# Fitting a minibinder to the S4 domain of tyrosine–tRNA ligase

A threonine at the end of a target helix, with binder side chains gathered around it, is the landmark of this site. The target is the S4 RNA-binding domain of tyrosine–tRNA ligase from *Paracoccus denitrificans*, and its partner is an 82-residue minibinder.

Target sequence: LTVVQLLAQTGITASGKEAKRLIAEGGLRLNNEAVSDPQLAVDAALIGDGLKVSVGKKKHRMVQLG

Starting binder: SNLSAADLILITRAVVEPYREMVKRLKALGVKDLSRERGIIDVELTSGSIQRVRAEIPYDPETGDATFIIRRLPKEEELASQ

A model of the two together, with the target as the first chain:
């Protein structure tokens, strides 16, 4: 099971395409860790004692230094 | 600890699908704080066993962020620690 399949099959996103776009924009975290690989496997090691899925586009606010 | 990928999908859908309907109704009623509810949901796994989970769905209306927190509830001897 990939993270894209997780999002699309549970209805968090409307499609796998939308899930890939969300990940590319940096808008997905699983258990507080940002996901950058849409093929990340979701299994018992990732889940631990529970699952936290965070979705938010505002994470892309960048602070430019310099 | 015996969750399969299919069981994970079942649990997560059981949390997400009602949340979408709840948000629509609460916004129509003018409810301001959608993140306060914690729910206990019984989910039938592919094995036929029932997994009880606690779901918490904090929603931040200022940012539009949504978080789905799904915890497997401990065995009955651990409930007293709540």

That threonine is target Thr10. The binder's first helix lies against it, while the binder's third strand pairs with the target strand running from Leu51 to Val55. All structures and binding changes here are computational predictions, unconfirmed by measurement. Every mutation is in the binder, and each trial is compared with the baseline, the best design so far.

## Trial 1

Would p.Arg13Ile, p.Asp65Gln, p.Ala66Met and p.Phe68Val together mature affinity?

No, they erode predicted affinity. In the baseline, binder Arg13 hydrogen-bonds to the backbone of target Gln9, while binder Asp65, Ala66 and Phe68 meet target Gly56, Val55 and Ile12, respectively. The variant cannot be placed reliably, and no single mutation can be blamed.

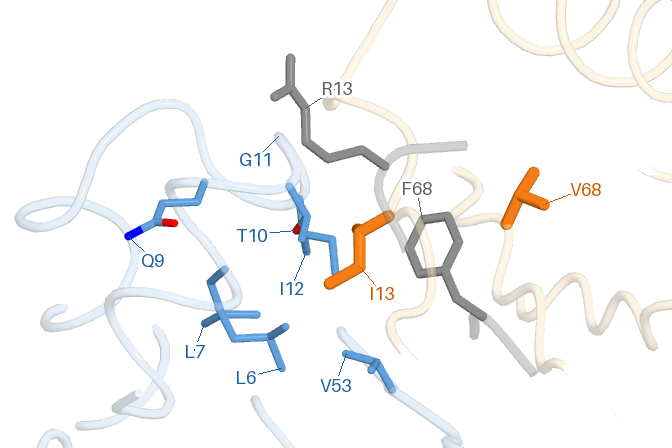
Mutations p.Arg13Ile and p.Phe68Val are overlaid on the earlier pose near target Gln9, Thr10, Ile12 and Val53, with old side chains gray, new ones orange and target residues blue. Dashes in these pictures mark polar contacts in a single prediction; the text follows the consensus of the predictions, so the two can differ.

## Trial 2

Does pairing p.Phe68Glu with p.Ile70Leu help or harm binding?

It harms predicted binding. Binder Phe68 and Ile70 make backbone hydrogen bonds with target Val53 and Leu51, and the Phe68 ring rests on target Ile12. The new pose is uncertain, but a carboxylate plausibly suits that nonpolar spot poorly.

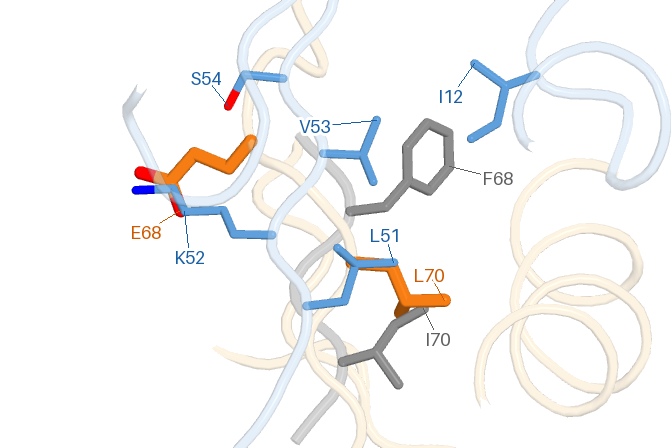
Mutations p.Phe68Glu and p.Ile70Leu are overlaid on the earlier pose beside target Ile12, Leu51 and Val53.

## Trial 3

Would p.Ile9Trp, p.Thr12Tyr, p.Ile69Tyr and p.Ile70Leu be a gain or a loss for binding?

A predicted loss. Binder Ile9 and Thr12 sit against target Thr10, while binder Ile69 and Ile70 follow the target strand. Bulky aromatic rings may crowd the helix face, though no dependable model of the complex confirms this.

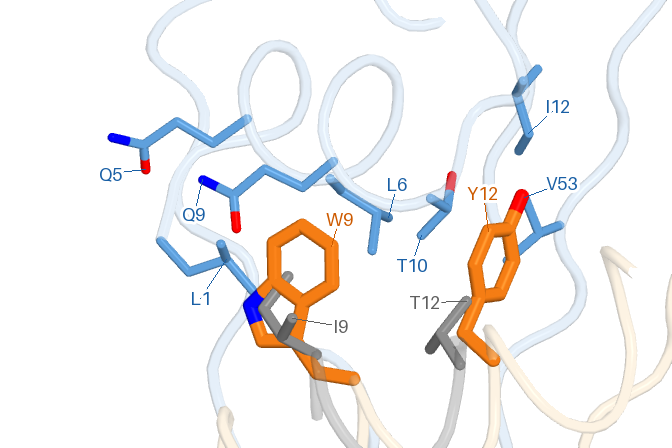
Mutations p.Ile9Trp and p.Thr12Tyr appear with target Leu1, Leu6, Gln9 and Thr10.

## Trial 4

Is p.Arg20Glu with p.Phe68Leu neutral for binding?

No, the pair is predicted to be detrimental. Binder Arg20, in the first helix, hydrogen-bonds to the backbone of target Gly11, and glutamate cannot replace it as a donor. Leucine also offers target Ile12 less surface than phenylalanine. Either could matter, since the variant's placement is unresolved.

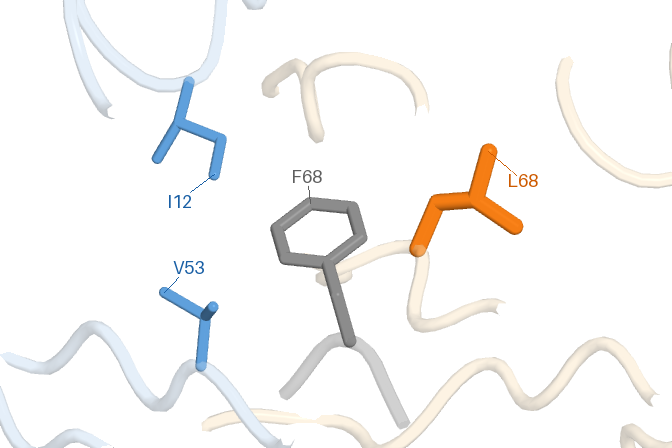
Mutation p.Phe68Leu is overlaid on the earlier pose near target Ile12 and Val53.

## Trial 5

Do p.Ile9Met and p.Arg13His improve recognition of the target?

No, modelled recognition worsens. Binder Ile9 nestles among target Leu1, Leu6, Gln9 and Thr10, with binder Arg13 a helical turn away. Flexible methionine may fit less snugly, and histidine may fall short of the target backbone, but no trustworthy pose tests either idea.

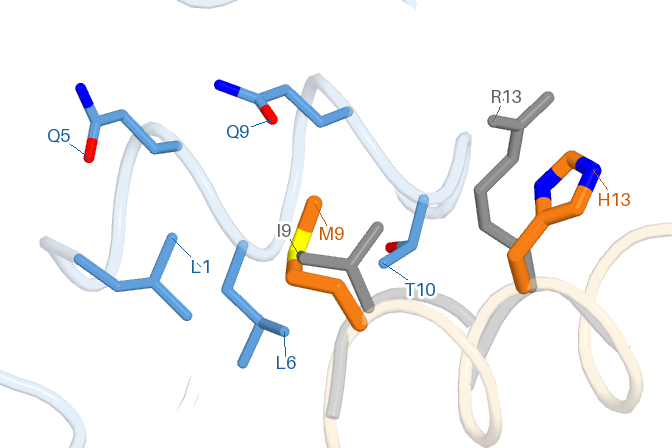
Mutations p.Ile9Met and p.Arg13His are shown with target Leu1, Leu6, Gln9 and Thr10.

## Trial 6

Do p.Thr12Ile and p.Arg20Lys leave binding better or worse than the baseline?

Far better, by prediction, and both are carried forward. Binder Thr12 touches only target Thr10, whereas isoleucine also reaches target Leu6 and Leu51. Binder Lys20 keeps the hydrogen bond to target Gly11. The helix gains contacts with target Asp43, Ala44 and Ile47, although some strand packing is lost. A nonpolar bridge between the target's helix and strand is the likeliest explanation, but neither mutation is tested alone.

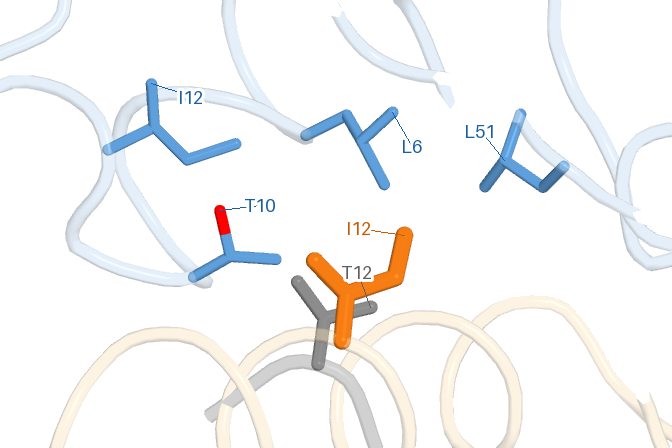
Mutation p.Thr12Ile is shown among target Leu6, Thr10, Ile12 and Leu51.

## Trial 7

Would p.Ala66Leu count as an affinity-maturing change?

Yes, it matures predicted affinity and joins the baseline. This third-strand position keeps its backbone hydrogen bond with target Val55 and now packs against that residue too. Binder Thr67 and Phe68 regain contact with target Ser54 and Ile12, while binder Asp65 leaves target Gly56. Leucine probably covers nonpolar surface that alanine cannot reach.

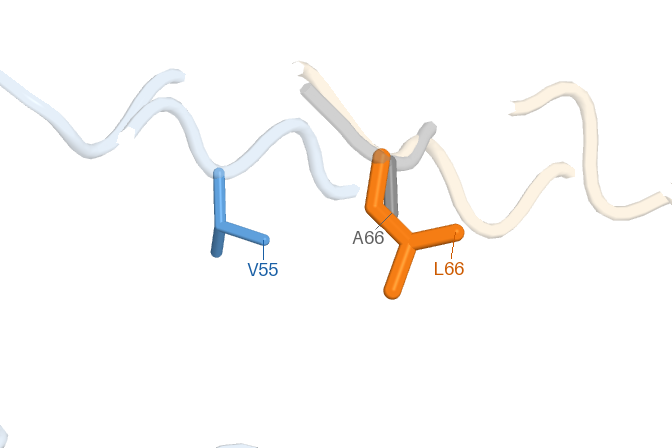
Mutation p.Ala66Leu appears beside target Val55.

## Trial 8

Do p.Ala5Tyr, p.Arg13Ala, p.Gly64Ser and p.Leu66Phe help or harm binding?

They harm predicted binding greatly. Binder Ala13 loses arginine's contact with target Gln9, and binder Ile9 leaves target Leu1. Yet binder Tyr5 gains target Asp43, binder Ser64 meets target Ser54, and binder Phe66 still holds target Val55. These mixed changes do not explain so large a decline.

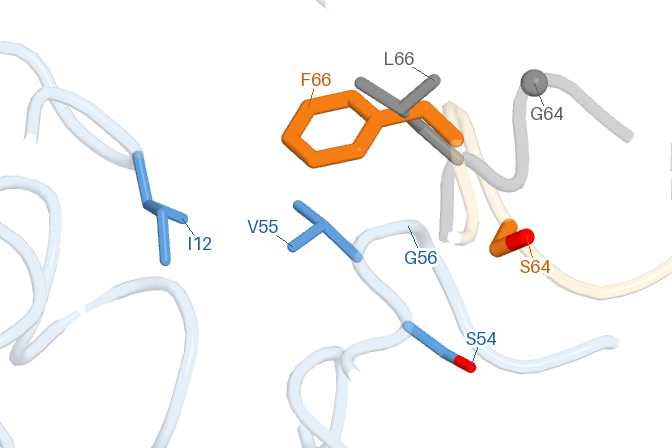
Mutations p.Leu66Phe and p.Gly64Ser are shown with target Ser54, Val55 and Gly56.

## Trial 9

Would p.Leu3Met, p.Ser4Trp, p.Ile69Val and p.Ile70Val bring a gain or a loss?

A large loss in computed binding. Binder loop residues Leu3 and Ser4 only graze target Ala44, while binder Ile69 and Ile70 meet target Lys52 and Leu51. Added loop bulk or trimmed strand side chains could be responsible, but the variant has no convincing placement to inspect.

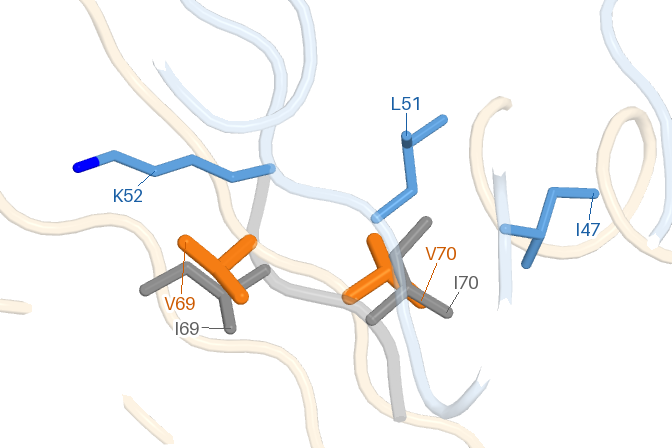
Mutations p.Ile70Val and p.Ile69Val appear with target Ile47, Leu51 and Lys52.

## Trial 10

Is p.Asp60Asn with p.Leu66Phe a neutral change for binding?

No, it is expected to be detrimental. Binder position 60, in the second strand, has no stable target contact before or after. Binder Phe66 keeps target Val55 and adds target Leu65. The contacts leave the decline unexplained, a reminder that touching more need not mean fitting better.

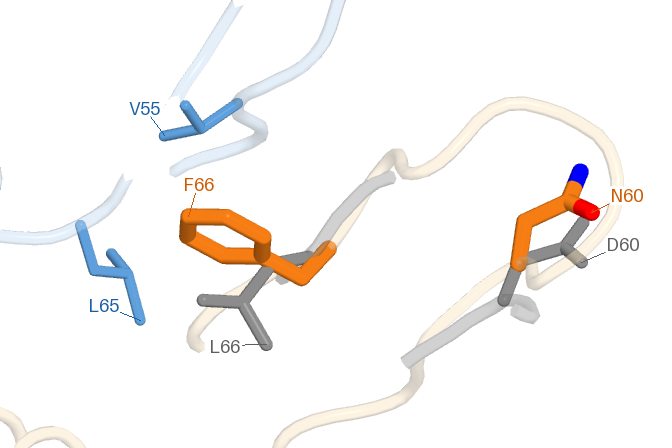
Mutations p.Leu66Phe and p.Asp60Asn are shown with target Val55 and Leu65.

## Trial 11

Do p.Leu8Val, p.Arg13Pro, p.Leu66Gly and p.Ile69Leu confer improved recognition?

No, predicted recognition worsens sharply. In the baseline, binder Leu8 lies against target Leu6, Ala44, Leu46 and Ile47, and valine has less reach. Proline tends to disrupt a helix, and glycine removes the side chain covering target Val55. Without a reliable new pose, these remain possible causes.

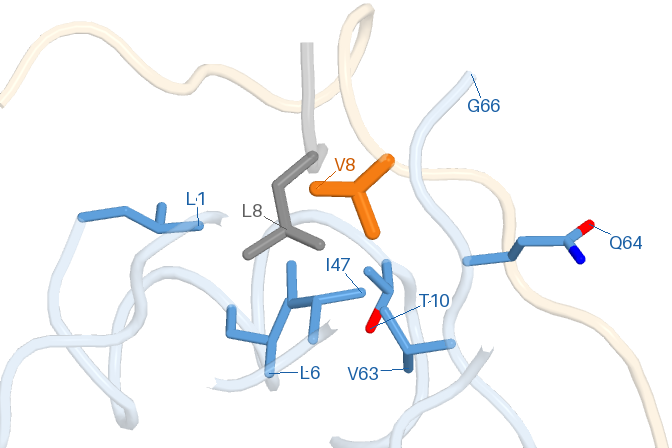
Mutation p.Leu8Val appears with target Leu1, Leu6, Thr10 and Ile47.

## Trial 12

Does p.Phe68Leu alone leave binding better or worse?

Worse, according to the prediction. Leucine keeps the backbone hydrogen bond to target Val53, but its packing shifts from target Ile12 to Val53. Binder Leu66, Thr67 and Ile69 lose their packing against target Val55, Ser54 and Lys52. In this baseline, the ring seems to help seat the surrounding strand.

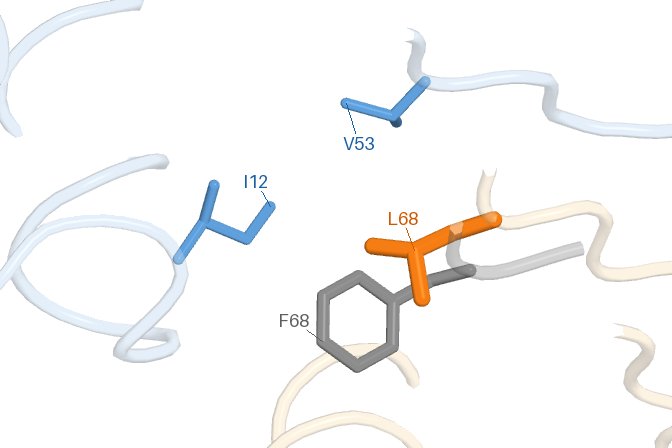
Mutation p.Phe68Leu is shown beside target Ile12 and Val53.

## Trial 13

Would p.Leu34Pro, p.Pro58Ile, p.Thr67Ile and p.Phe68Leu together mature affinity?

Yes, predicted affinity improves, and all four enter the baseline. Binder positions 34 and 58 previously lack steady contacts. Now loop residue Pro34 meets target Arg61 and Leu65, and second-strand Ile58 meets target Met62. Binder Ile67 gives up threonine's hydrogen bond to target Ser54 but also reaches target Met62, while binder Leu68 retains target Ile12.

Binder Lys32 and Arg36 add hydrogen bonds to target Arg61 and Leu65, though binder Lys20 loses its bond to target Gly11. The new, largely nonpolar patch probably supplies the benefit. Leu68, unfavorable alone, may simply be tolerated.

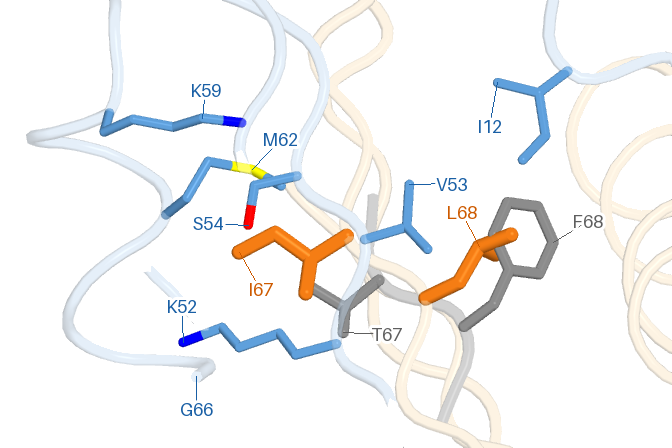
Mutations p.Thr67Ile and p.Phe68Leu appear with target Ile12, Lys52, Val53, Ser54 and Met62.

## Trial 14

Do p.Ile12Val, p.Lys20Glu, p.Ile67Thr and p.Glu76Gly help or harm?

They severely harm modelled binding. Binder Val12 keeps target Thr10 but misses target Leu6 and Leu51, and binder Thr67 loses target Ser54 and Met62. Binder positions 20 and 76 have little or no contact either way. Lost isoleucine packing is the likely cause, although altered charge or helix stability could contribute.

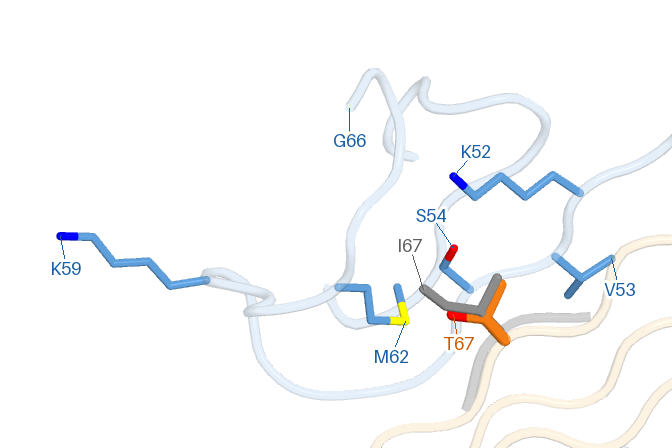
Mutation p.Ile67Thr is shown with target Lys52, Ser54 and Met62.

## Trial 15

Would p.Lys32Ser, p.Pro34Glu, p.Ser35Glu and p.Ile67Thr be a gain or a loss?

A loss for predicted binding. Binder residues 32 to 36 let go of target Arg61 and Leu65, and binder positions 58 and 67 both lose target Met62. Neither glutamate finds a steady partner despite the nearby target arginine, suggesting that this patch depends more on fit than on charge.

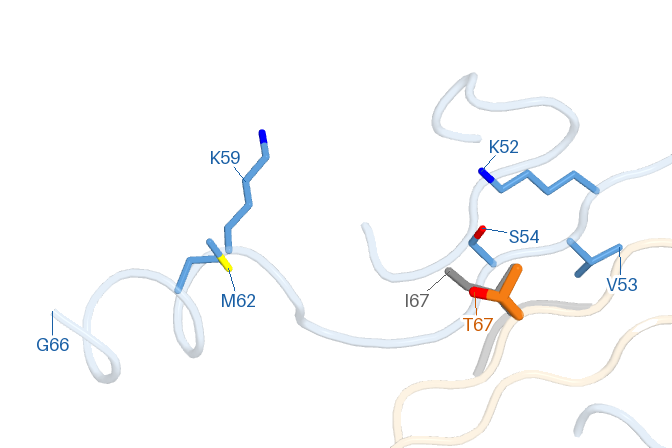
Mutation p.Ile67Thr appears near target Lys52, Ser54 and Met62.

## Trial 16

Is p.Pro34Asp neutral as far as binding goes?

No, it is predicted to be strongly detrimental. Aspartate loses proline's contacts with target Arg61 and Leu65, and binder Lys32 and Arg36 disengage too. This trial isolates position 34. Proline probably both shapes the loop and supplies a compact nonpolar surface, which a flexible, charged residue cannot do.

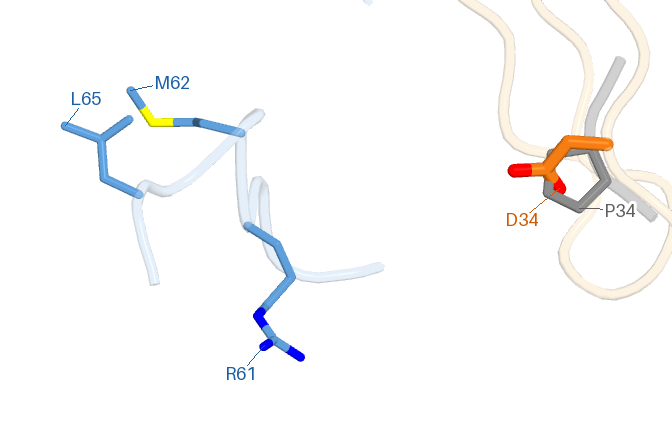
Mutation p.Pro34Asp is shown with target Arg61, Met62 and Leu65.

## Trial 17

Do p.Arg36Lys and p.Asp65Pro improve recognition of the target?

No, computed recognition becomes much worse. Binder Arg36, in the first strand, packs against target Leu65 and bonds to its backbone, whereas lysine merely brushes it. Binder Pro65 loses aspartate's contacts with target Gly56 and Lys58, and the salt bridge from binder Glu62 to target Arg61 disappears. Proline may also distort the pairing strand, but the two effects cannot be separated.

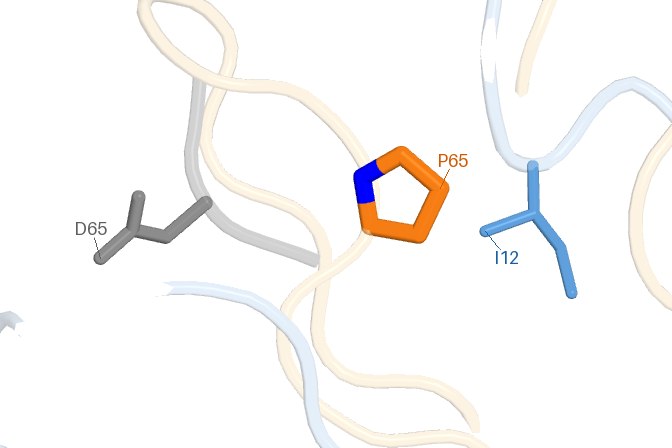
Mutation p.Asp65Pro appears with target Ile12, with the old binder overlaid on the new pose.

## Trial 18

Does p.Tyr19Ala leave binding better or worse than the baseline?

Neither; predicted binding looks about equal, and the baseline stands. This helix position makes no lasting target contact with either side chain. Binder Asp65 gains a hydrogen bond to target Lys57, while binder Lys32 and Arg36 lose theirs and binder Pro34 leaves target Arg61. Those particular contacts may therefore be replaceable.

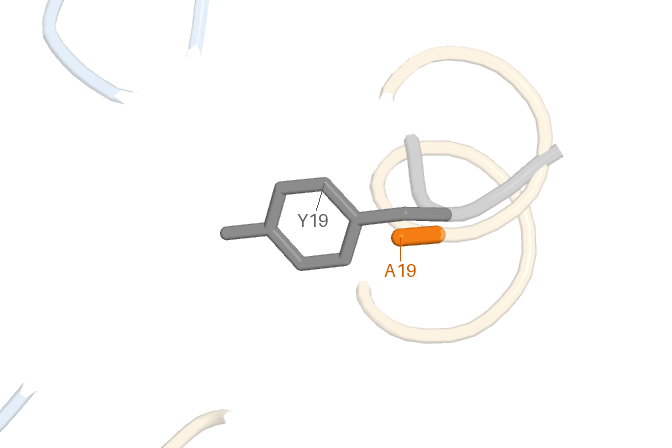
Mutation p.Tyr19Ala is shown with no target residue close enough to draw.

## The resulting design

The best design comes from trial 13 and is predicted to bind far better than the start, with a confidently modelled interface. It carries p.Thr12Ile, p.Arg20Lys, p.Leu34Pro, p.Pro58Ile, p.Ala66Leu, p.Thr67Ile and p.Phe68Leu.

Final binder: SNLSAADLILIIRAVVEPYKEMVKRLKALGVKDPSRERGIIDVELTSGSIQRVRAEIIYDPETGDLILIIRRLPKEEELASQ

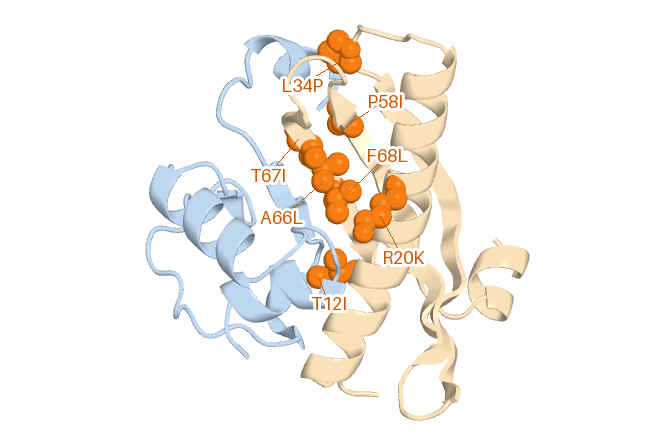
The whole final complex shows the target in pale blue and the binder in pale orange, with side chains that differ from the start as orange spheres.

## What this target wants

The predictions favor an aliphatic helix face, with binder Leu8, Ile9 and Ile12 covering the surface around target Leu6, Thr10 and Leu51. They also favor backbone pairing from binder positions 66, 68 and 70 to target Val55, Val53 and Leu51. Single mutations support leucine over alanine at 66 and, in the earlier baseline, phenylalanine over leucine at 68.

Around target Arg61, Met62 and Leu65, they favor nonpolar packing from binder Pro34, Ile58 and Ile67. Binder Arg36 adds a hydrogen bond there, and binder Asp60 and Glu62 form salt bridges with target Arg61.

The clearest change to avoid is an acidic residue at binder position 34. On the weaker evidence of combined mutations, the predictions also disfavor replacing binder Arg13, shortening Leu8, Ile12 or Ile67, placing aromatic rings at 9, 12 or 66, and putting proline into the contact helix or pairing strand.